# An antibody Fv against a bacterial stress-response A/B barrel protein

The target is a bacterial stress-response A/B barrel domain-containing protein. The site is mostly helical, mixing alanines, prolines and larger aliphatic residues with charges of both signs.

Target sequence: MIRHILLIAFKAGTQADDIAAVRAAFLDIPARVNGVVAVEWGQNDSPWGRAEGFTHSVLMTFADEAARQRYLPHPDHEALKAIFRPVLDRIIVLDYTLQAKDAVSL

Starting Fv: VH: EVTLKESGPALVKPTQTLTLTCTFSGFSSTDSLFIVGWIRQPPGKALEWLANIFGGNMKAYNPSLKNRLTISKDTSKNQVVLTMTNMDPVDTATYYCARLGAPDKGVWGQGTMVTVSS VL: DIQMTQSPSSLSASVGDRVTITCLASEDIDDDLAWYQQKPGKAPKLLIYAADYLQSGVPSRFSGSGSGTDYTLTISSLQPEDFATYYCQQYYDYPYTFGGGTKVEIK

Folding the sequences together gives this model.
Amino acid sequence: MIRHILLIAFKAGTQADDIAAVRAAFLDIPARVNGVVAVEWGQNDSPWGRAEGFTHSVLMTFADEAARQRYLPHPDHEALKAIFRPVLDRIIVLDYTLQAKDAVSL
Amino acid sequence: EVTLKESGPALVKPTQTLTLTCTFSGFSSTDSLFIVGWIRQPPGKALEWLANIFGGNMKAYNPSLKNRLTISKDTSKNQVVLTMTNMDPVDTATYYCARLGAPDKGVWGQGTMVTVSS
Amino acid sequence: DIQMTQSPSSLSASVGDRVTITCLASEDIDDDLAWYQQKPGKAPKLLIYAADYLQSGVPSRFSGSGSGTDYTLTISSLQPEDFATYYCQQYYDYPYTFGGGTKVEIK
């Protein structure tokens, strides 16, 4: 399992309908790209005051490295980027491979 | 099978408004990953991107032409429409519509030649 | 706007030759680069996307390479049907921009 985490700041004046279109594109990825097993979309509601202007997050999960490698050049990933870029101001991307020792489920 | 076809006038007078229609099949404009763009090519010159329209109502325009361009879609007719105001002889070009950013990435229409002349 | 400088503007080659075409972006485009082939009177045809990924149905003699600002299209053994004009295009940021083209002619 590989986690692919995005922190997103949209350009000033971005319309709610445009944000909704980006959300819909992200949420459709698991149905289109083999090995993308989950996508989550969240609007930042953190009370900690440390968001640095980032307003949204996407958490994508790949089944394995082969799935991530298929995603990188995938035509539907290219389409997603083309939809996202007109409204994107800043992004932070963090990936990690989940290991059993690094997780606790209750 | 994915197809796109441009239609519109072959001749436009300076200052007139150009309206081009892209009729497509084999994919849906209600798709969240829908992208259709317009690209033009003056005779003997390089390609120039004009605009994209996406799923929903999201759009992107070439900023050098932003005040002259309007892109829209008609989902019931499988059409994308480009309008370009205040045409000038320098706008003489072949105009293409293309499907971008999908499994059939790089599928273009045949193009339509538009001449702007008195 | 990201400027794409393509070189050479033209070249002459024989069937069987190895051909290289270069494209220089004015800033890092993160491998968001496509290569197109265009024959006279026809729409452009996508050959390569994401700098080095071959589009479905494109012969394996075509390859792309490079990163950052410097990108190359290579035809390993030129065929008669490969005489055309080639364009690079960045899709990293709007507006999308194209190189000036490289005309590959028979020697």

Every structure and every verdict on binding here comes from prediction, not measurement. Binder residues are marked HC (heavy chain) or LC (light chain), and unmarked residues belong to the target. Numbering is sequential along each chain. Each candidate is built on, and compared with, the best design so far, called the parent.

## CDR-H1 and CDR-H2 against the helices

The first candidate combines HC L33V in CDR-H1, HC P103L in CDR-H3 and LC Y94M in CDR-L3, and is a much poorer predicted binder. HC L33 spans A25, R32, D76, A79 and L80, whereas the shorter valine reaches only A79 and I83. HC L103 grazes P75, where proline packed, and LC M94 stays against P86 but lacks tyrosine's hydrogen bond to the A82 backbone. Any of these losses could contribute.

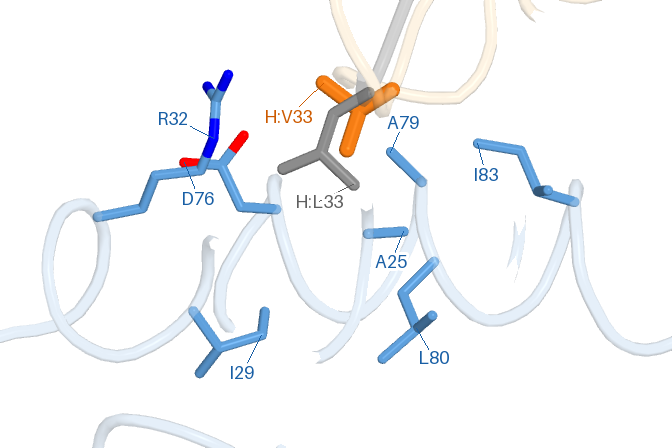
HC L33V, with the old side chain gray, the new one orange, and target residues including A25, A79 and I83 blue. The close-ups each come from a single predicted structure, whose polar contacts are dashed; some don't hold up in repeat predictions, and the text doesn't count them.

HC M58Y, alone in CDR-H2, is predicted to destabilize the complex severely. Methionine lies against D18, I83, P86 and V87, while the tyrosine version cannot be placed reliably on the target. A rigid ring may not fit where a flexible chain does.

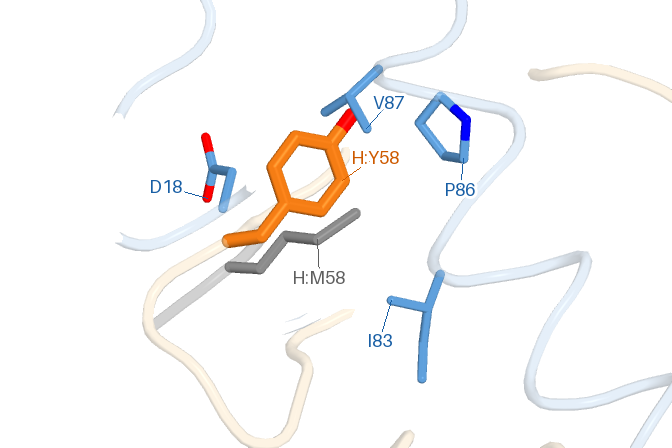
HC M58Y with target D18, I83, P86 and V87.

HC S32I in CDR-H1, with LC D32W in CDR-L1 and LC Y53L in CDR-L2, underperforms in silico. Isoleucine touches A24, A25 and D28 but gives up serine's hydrogen bond to D28. Tryptophan replaces salt bridges to K81 and R85 with packing, and leucine has less contact with P73 than tyrosine had. Trading polar partners for bulk may be the cost, despite new polar contacts from CDR-L3.

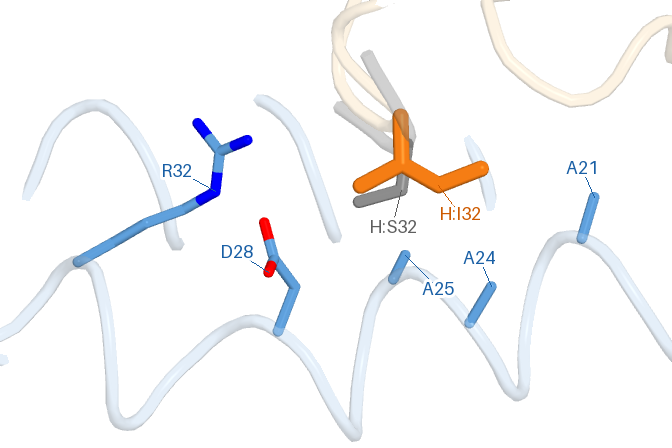
HC S32I near target A24, A25 and D28.

The single change HC L33Q is predicted to impair binding greatly. Leucine's seat between the helices gives way to a complex with no dependable orientation. Glutamine is similar in size, so the likely problem is a polar amide among A25, A79 and L80.

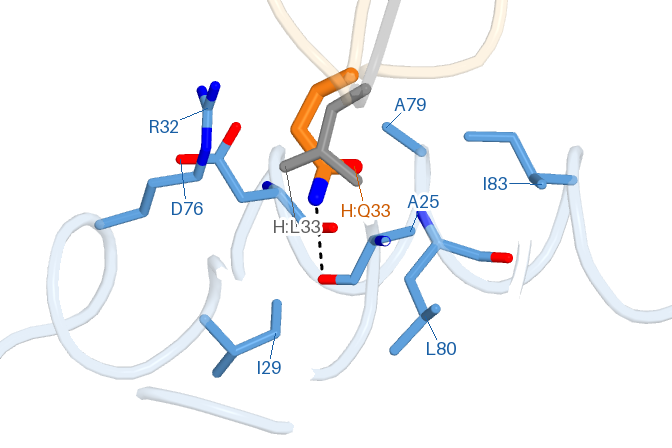
HC L33Q among target A25, R32, D76, A79 and L80.

HC A60V, in CDR-H2, is predicted to improve binding and is carried forward. Alanine has no consistent partner, while valine reaches the ring of P86. That added nonpolar contact seems to outweigh the loss of the LC D32 salt bridge to R85 and of the hydrogen bond from framework residue LC Y49 to the P73 backbone.

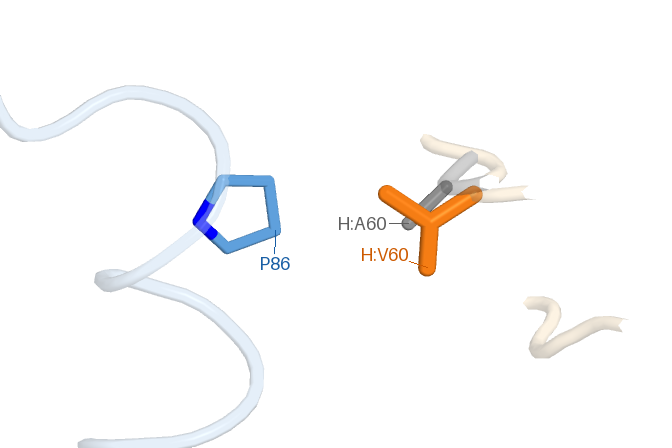
HC A60V beside target P86.

## Around target E78, K81 and R85

On the new parent, HC P103F leaves predicted binding about the same. Proline here only brushes P75 and D76, and phenylalanine rests against E78 instead. The new contact brings no evident benefit, and the change is not kept.

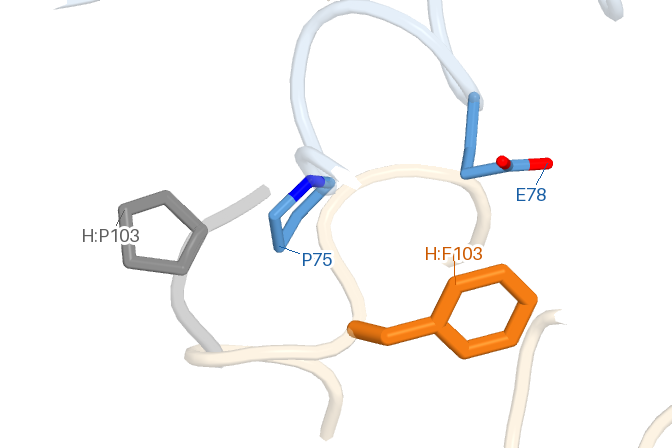
HC P103F with target P75 and E78, the old binder laid onto the new pose.

A candidate with HC L33T, HC M58K and, in CDR-L3, LC Y91K underperforms badly in silico. It yields no trustworthy complex from which to read contacts. Two hydrophobic anchors become polar or charged, and the tyrosine that hydrogen-bonds to E78 is removed, so the blame cannot be apportioned.

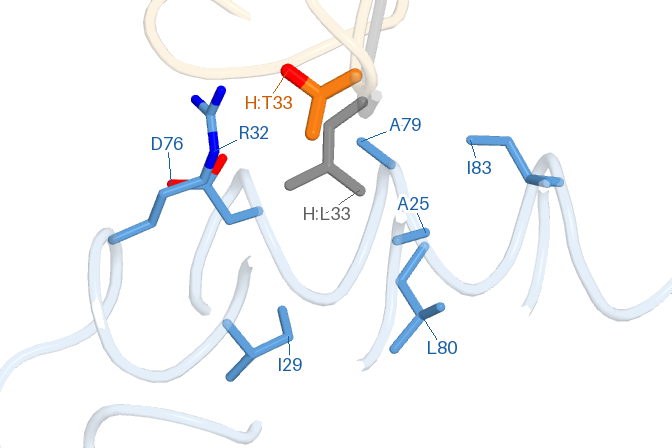
HC L33T among target A25, R32, D76, A79 and L80.

LC D32R, with LC Y92D and LC D93E in CDR-L3, is predicted to diminish binding sharply. Arginine puts a positive charge beside K81 and R85, where aspartate paired with K81. LC D92 keeps the backbone hydrogen bond to R85 and adds a salt bridge, but LC E93 loses its predecessor's bridge to that arginine, and LC Y91 loses its bond to E78. Charge repulsion is a plausible cause, though it is not isolated.

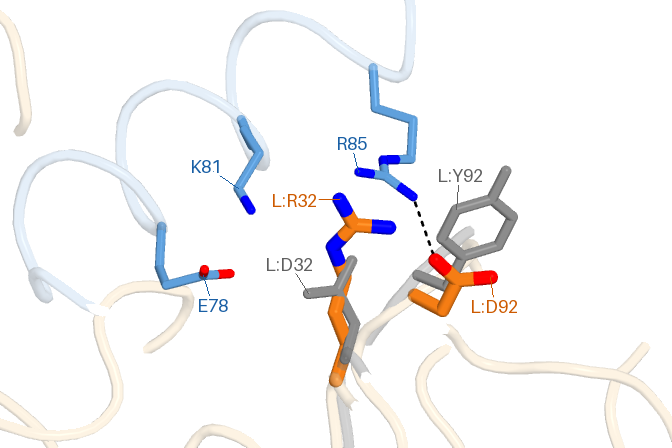
LC D32R and LC Y92D with target E78, K81 and R85.

## CDR-H1 and CDR-H3 near target D28 and D76

HC S32T performs on a par with the parent in silico and is not retained. Like serine, threonine touches A24 and hydrogen-bonds to D28, so its extra methyl appears to be merely tolerated.

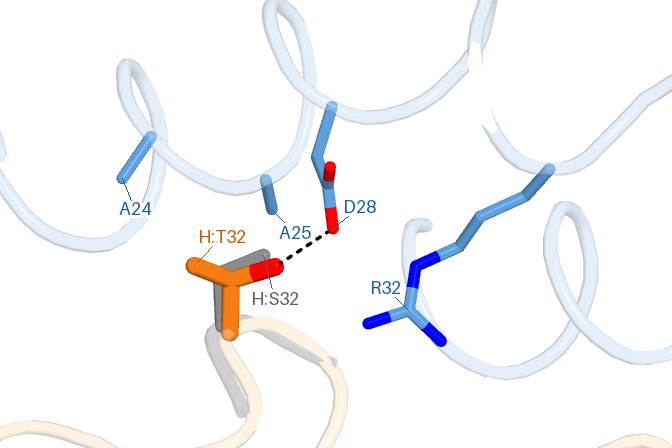
HC S32T with target A24, A25, D28 and R32.

Combining HC S32P, HC V60D and the CDR-H3 change HC K105I gives a poorer predicted binder. Proline sits against A24 and D28 without the hydrogen bond, aspartate brings a charge against nonpolar P86, and isoleucine forfeits lysine's salt bridge to E78. The light chain regains bonds to R85 and P73, apparently too little to compensate.

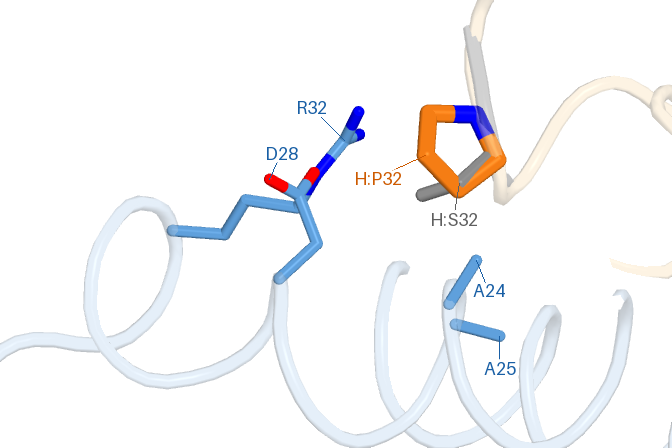
HC S32P near target A24 and D28.

HC S32T and HC P103F, now joined by HC A102S in CDR-H3, are predicted to stabilize the complex, and this candidate becomes the parent. Where alanine made only glancing contact, HC S102 packs against P75 and hydrogen-bonds to D76. HC T32 bonds to R32 as well as D28, HC F103 just skims P75, and HC K105 pairs with D76. Some CDR-H1 packing and the LC Y91 bond to E78 are lost. Since the other two changes are neutral singly, the gain may come from the serine or from the combination.

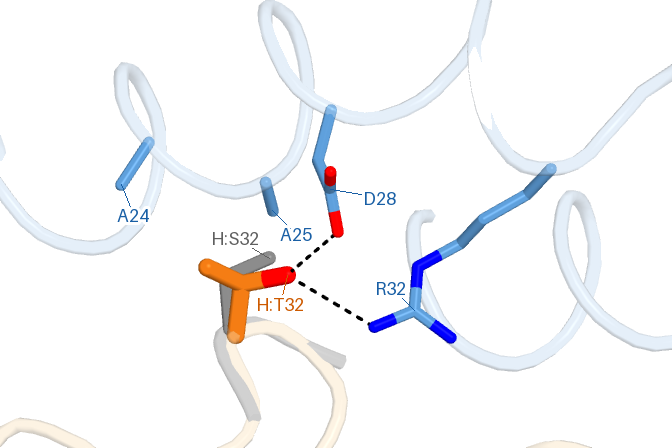
HC S32T in the combined candidate, with target A24, D28 and R32.

## The nonpolar strip from target A79 to P86

HC I35L in CDR-H1, LC Y53D, and LC Y96Q in CDR-L3 are together predicted to impair binding heavily. Isoleucine's packing on I83 is reduced to a faint leucine contact with A82. Aspartate hardly reaches P73, where tyrosine packed, and glutamine loses even the light touch of LC Y96 on A82. The HC K105 bridge to D76 also goes, suggesting an interface loosened in several places.

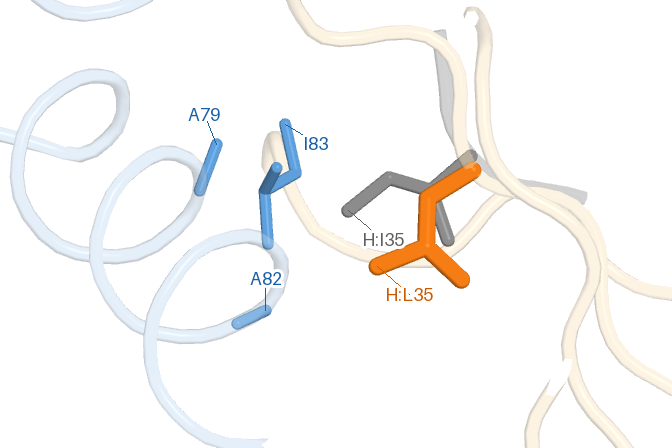
HC I35L with target A79, A82 and I83.

Next come HC V60D, HC S102I and LC Y92L, which make a far poorer predicted binder. Isoleucine turns to A79, giving up serine's contacts with P75 and D76, and HC K105 again loses D76. Aspartate still touches P86, although it probably suits that ring less than valine does. Closer packing of LC L92 on R85 and new CDR-L1 salt bridges to it do not rescue the candidate.

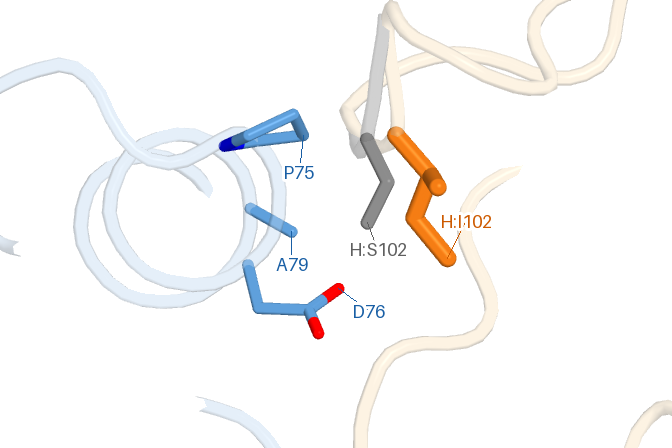
HC S102I with target P75, D76 and A79.

With HC F54L and HC G55P in CDR-H2 and HC G106E in CDR-H3, the Fv outperforms the parent in silico and replaces it. Leucine makes lighter contact with A82 and I83 than phenylalanine did, while proline packs on I83, where glycine had no steady partner. HC M58 leaves I83, and HC F103 gains E78. HC residue 106 has no lasting target contact before or after. Proline may also stiffen the loop helpfully, but no single change can take the credit.

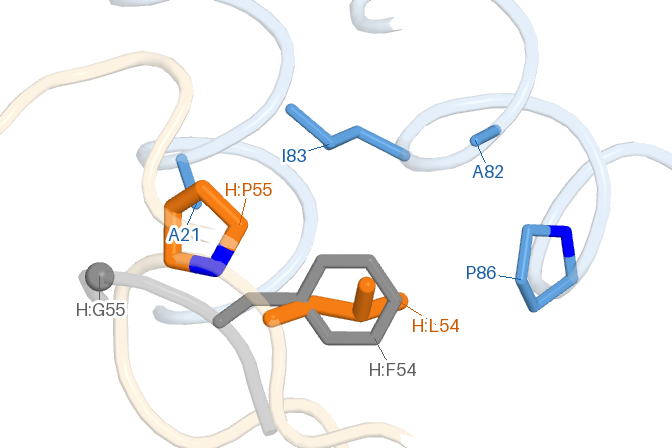
HC F54L and HC G55P with target A21, A82, I83 and P86.

HC L54I and HC G56A in CDR-H2, plus HC G101N in CDR-H3, are predicted to diminish binding greatly. Isoleucine packs on I83, alanine grazes D17 and D18 as well as A21, and asparagine keeps only a faint contact with A79. HC T32 loses its packing on D28, but other packing increases, so the contacts do not explain the drop. The glycines may permit loop shapes that larger residues disfavor.

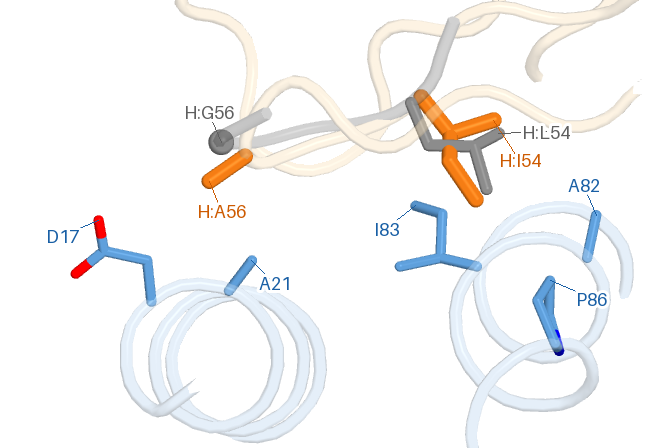
HC L54I and HC G56A with target D17, A21, A82, I83 and P86.

## The interface as a whole

The best design carries HC S32T, HC F54L, HC G55P, HC A60V, HC A102S, HC P103F and HC G106E on an unchanged light chain. It is a far better predicted binder than the starting Fv, and its interface is modelled with confidence.

Final Fv: VH: EVTLKESGPALVKPTQTLTLTCTFSGFSSTDTLFIVGWIRQPPGKALEWLANILPGNMKVYNPSLKNRLTISKDTSKNQVVLTMTNMDPVDTATYYCARLGSFDKEVWGQGTMVTVSS VL: DIQMTQSPSSLSASVGDRVTITCLASEDIDDDLAWYQQKPGKAPKLLIYAADYLQSGVPSRFSGSGSGTDYTLTISSLQPEDFATYYCQQYYDYPYTFGGGTKVEIK

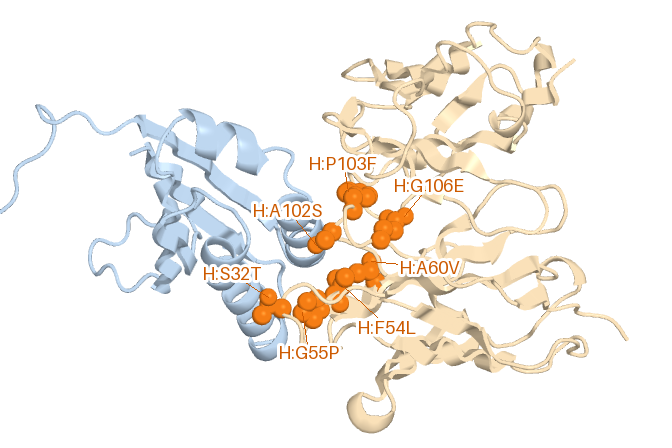
The final complex, with the target pale blue, the binder pale orange and side chains that differ from the start as orange spheres.

The predictions favor nonpolar side chains across the middle of the site: leucine at HC 33 between the helices, flexible methionine at HC 58 and valine at HC 60 against P86. Single changes support each of these. Isoleucine at HC 35 and proline at HC 55 cover I83, though their evidence comes from combined changes.

Around that core, the favored designs offer matched polar partners. Small hydroxyl side chains at HC 32 and HC 102 meet D28 and D76, lysine at HC 105 finds a nearby carboxylate, and aspartate at LC 32 faces K81 and R85. Light-chain tyrosines rest on P73, P75 and P86.

The predictions argue against a polar residue at HC 33 and tyrosine at HC 58. Less certainly, because the changes come in groups, they also disfavor shortening HC 33, aspartate against P86, positive charge beside K81 and R85, and exchanging hydrogen bonds or salt bridges at the rim for hydrophobic bulk.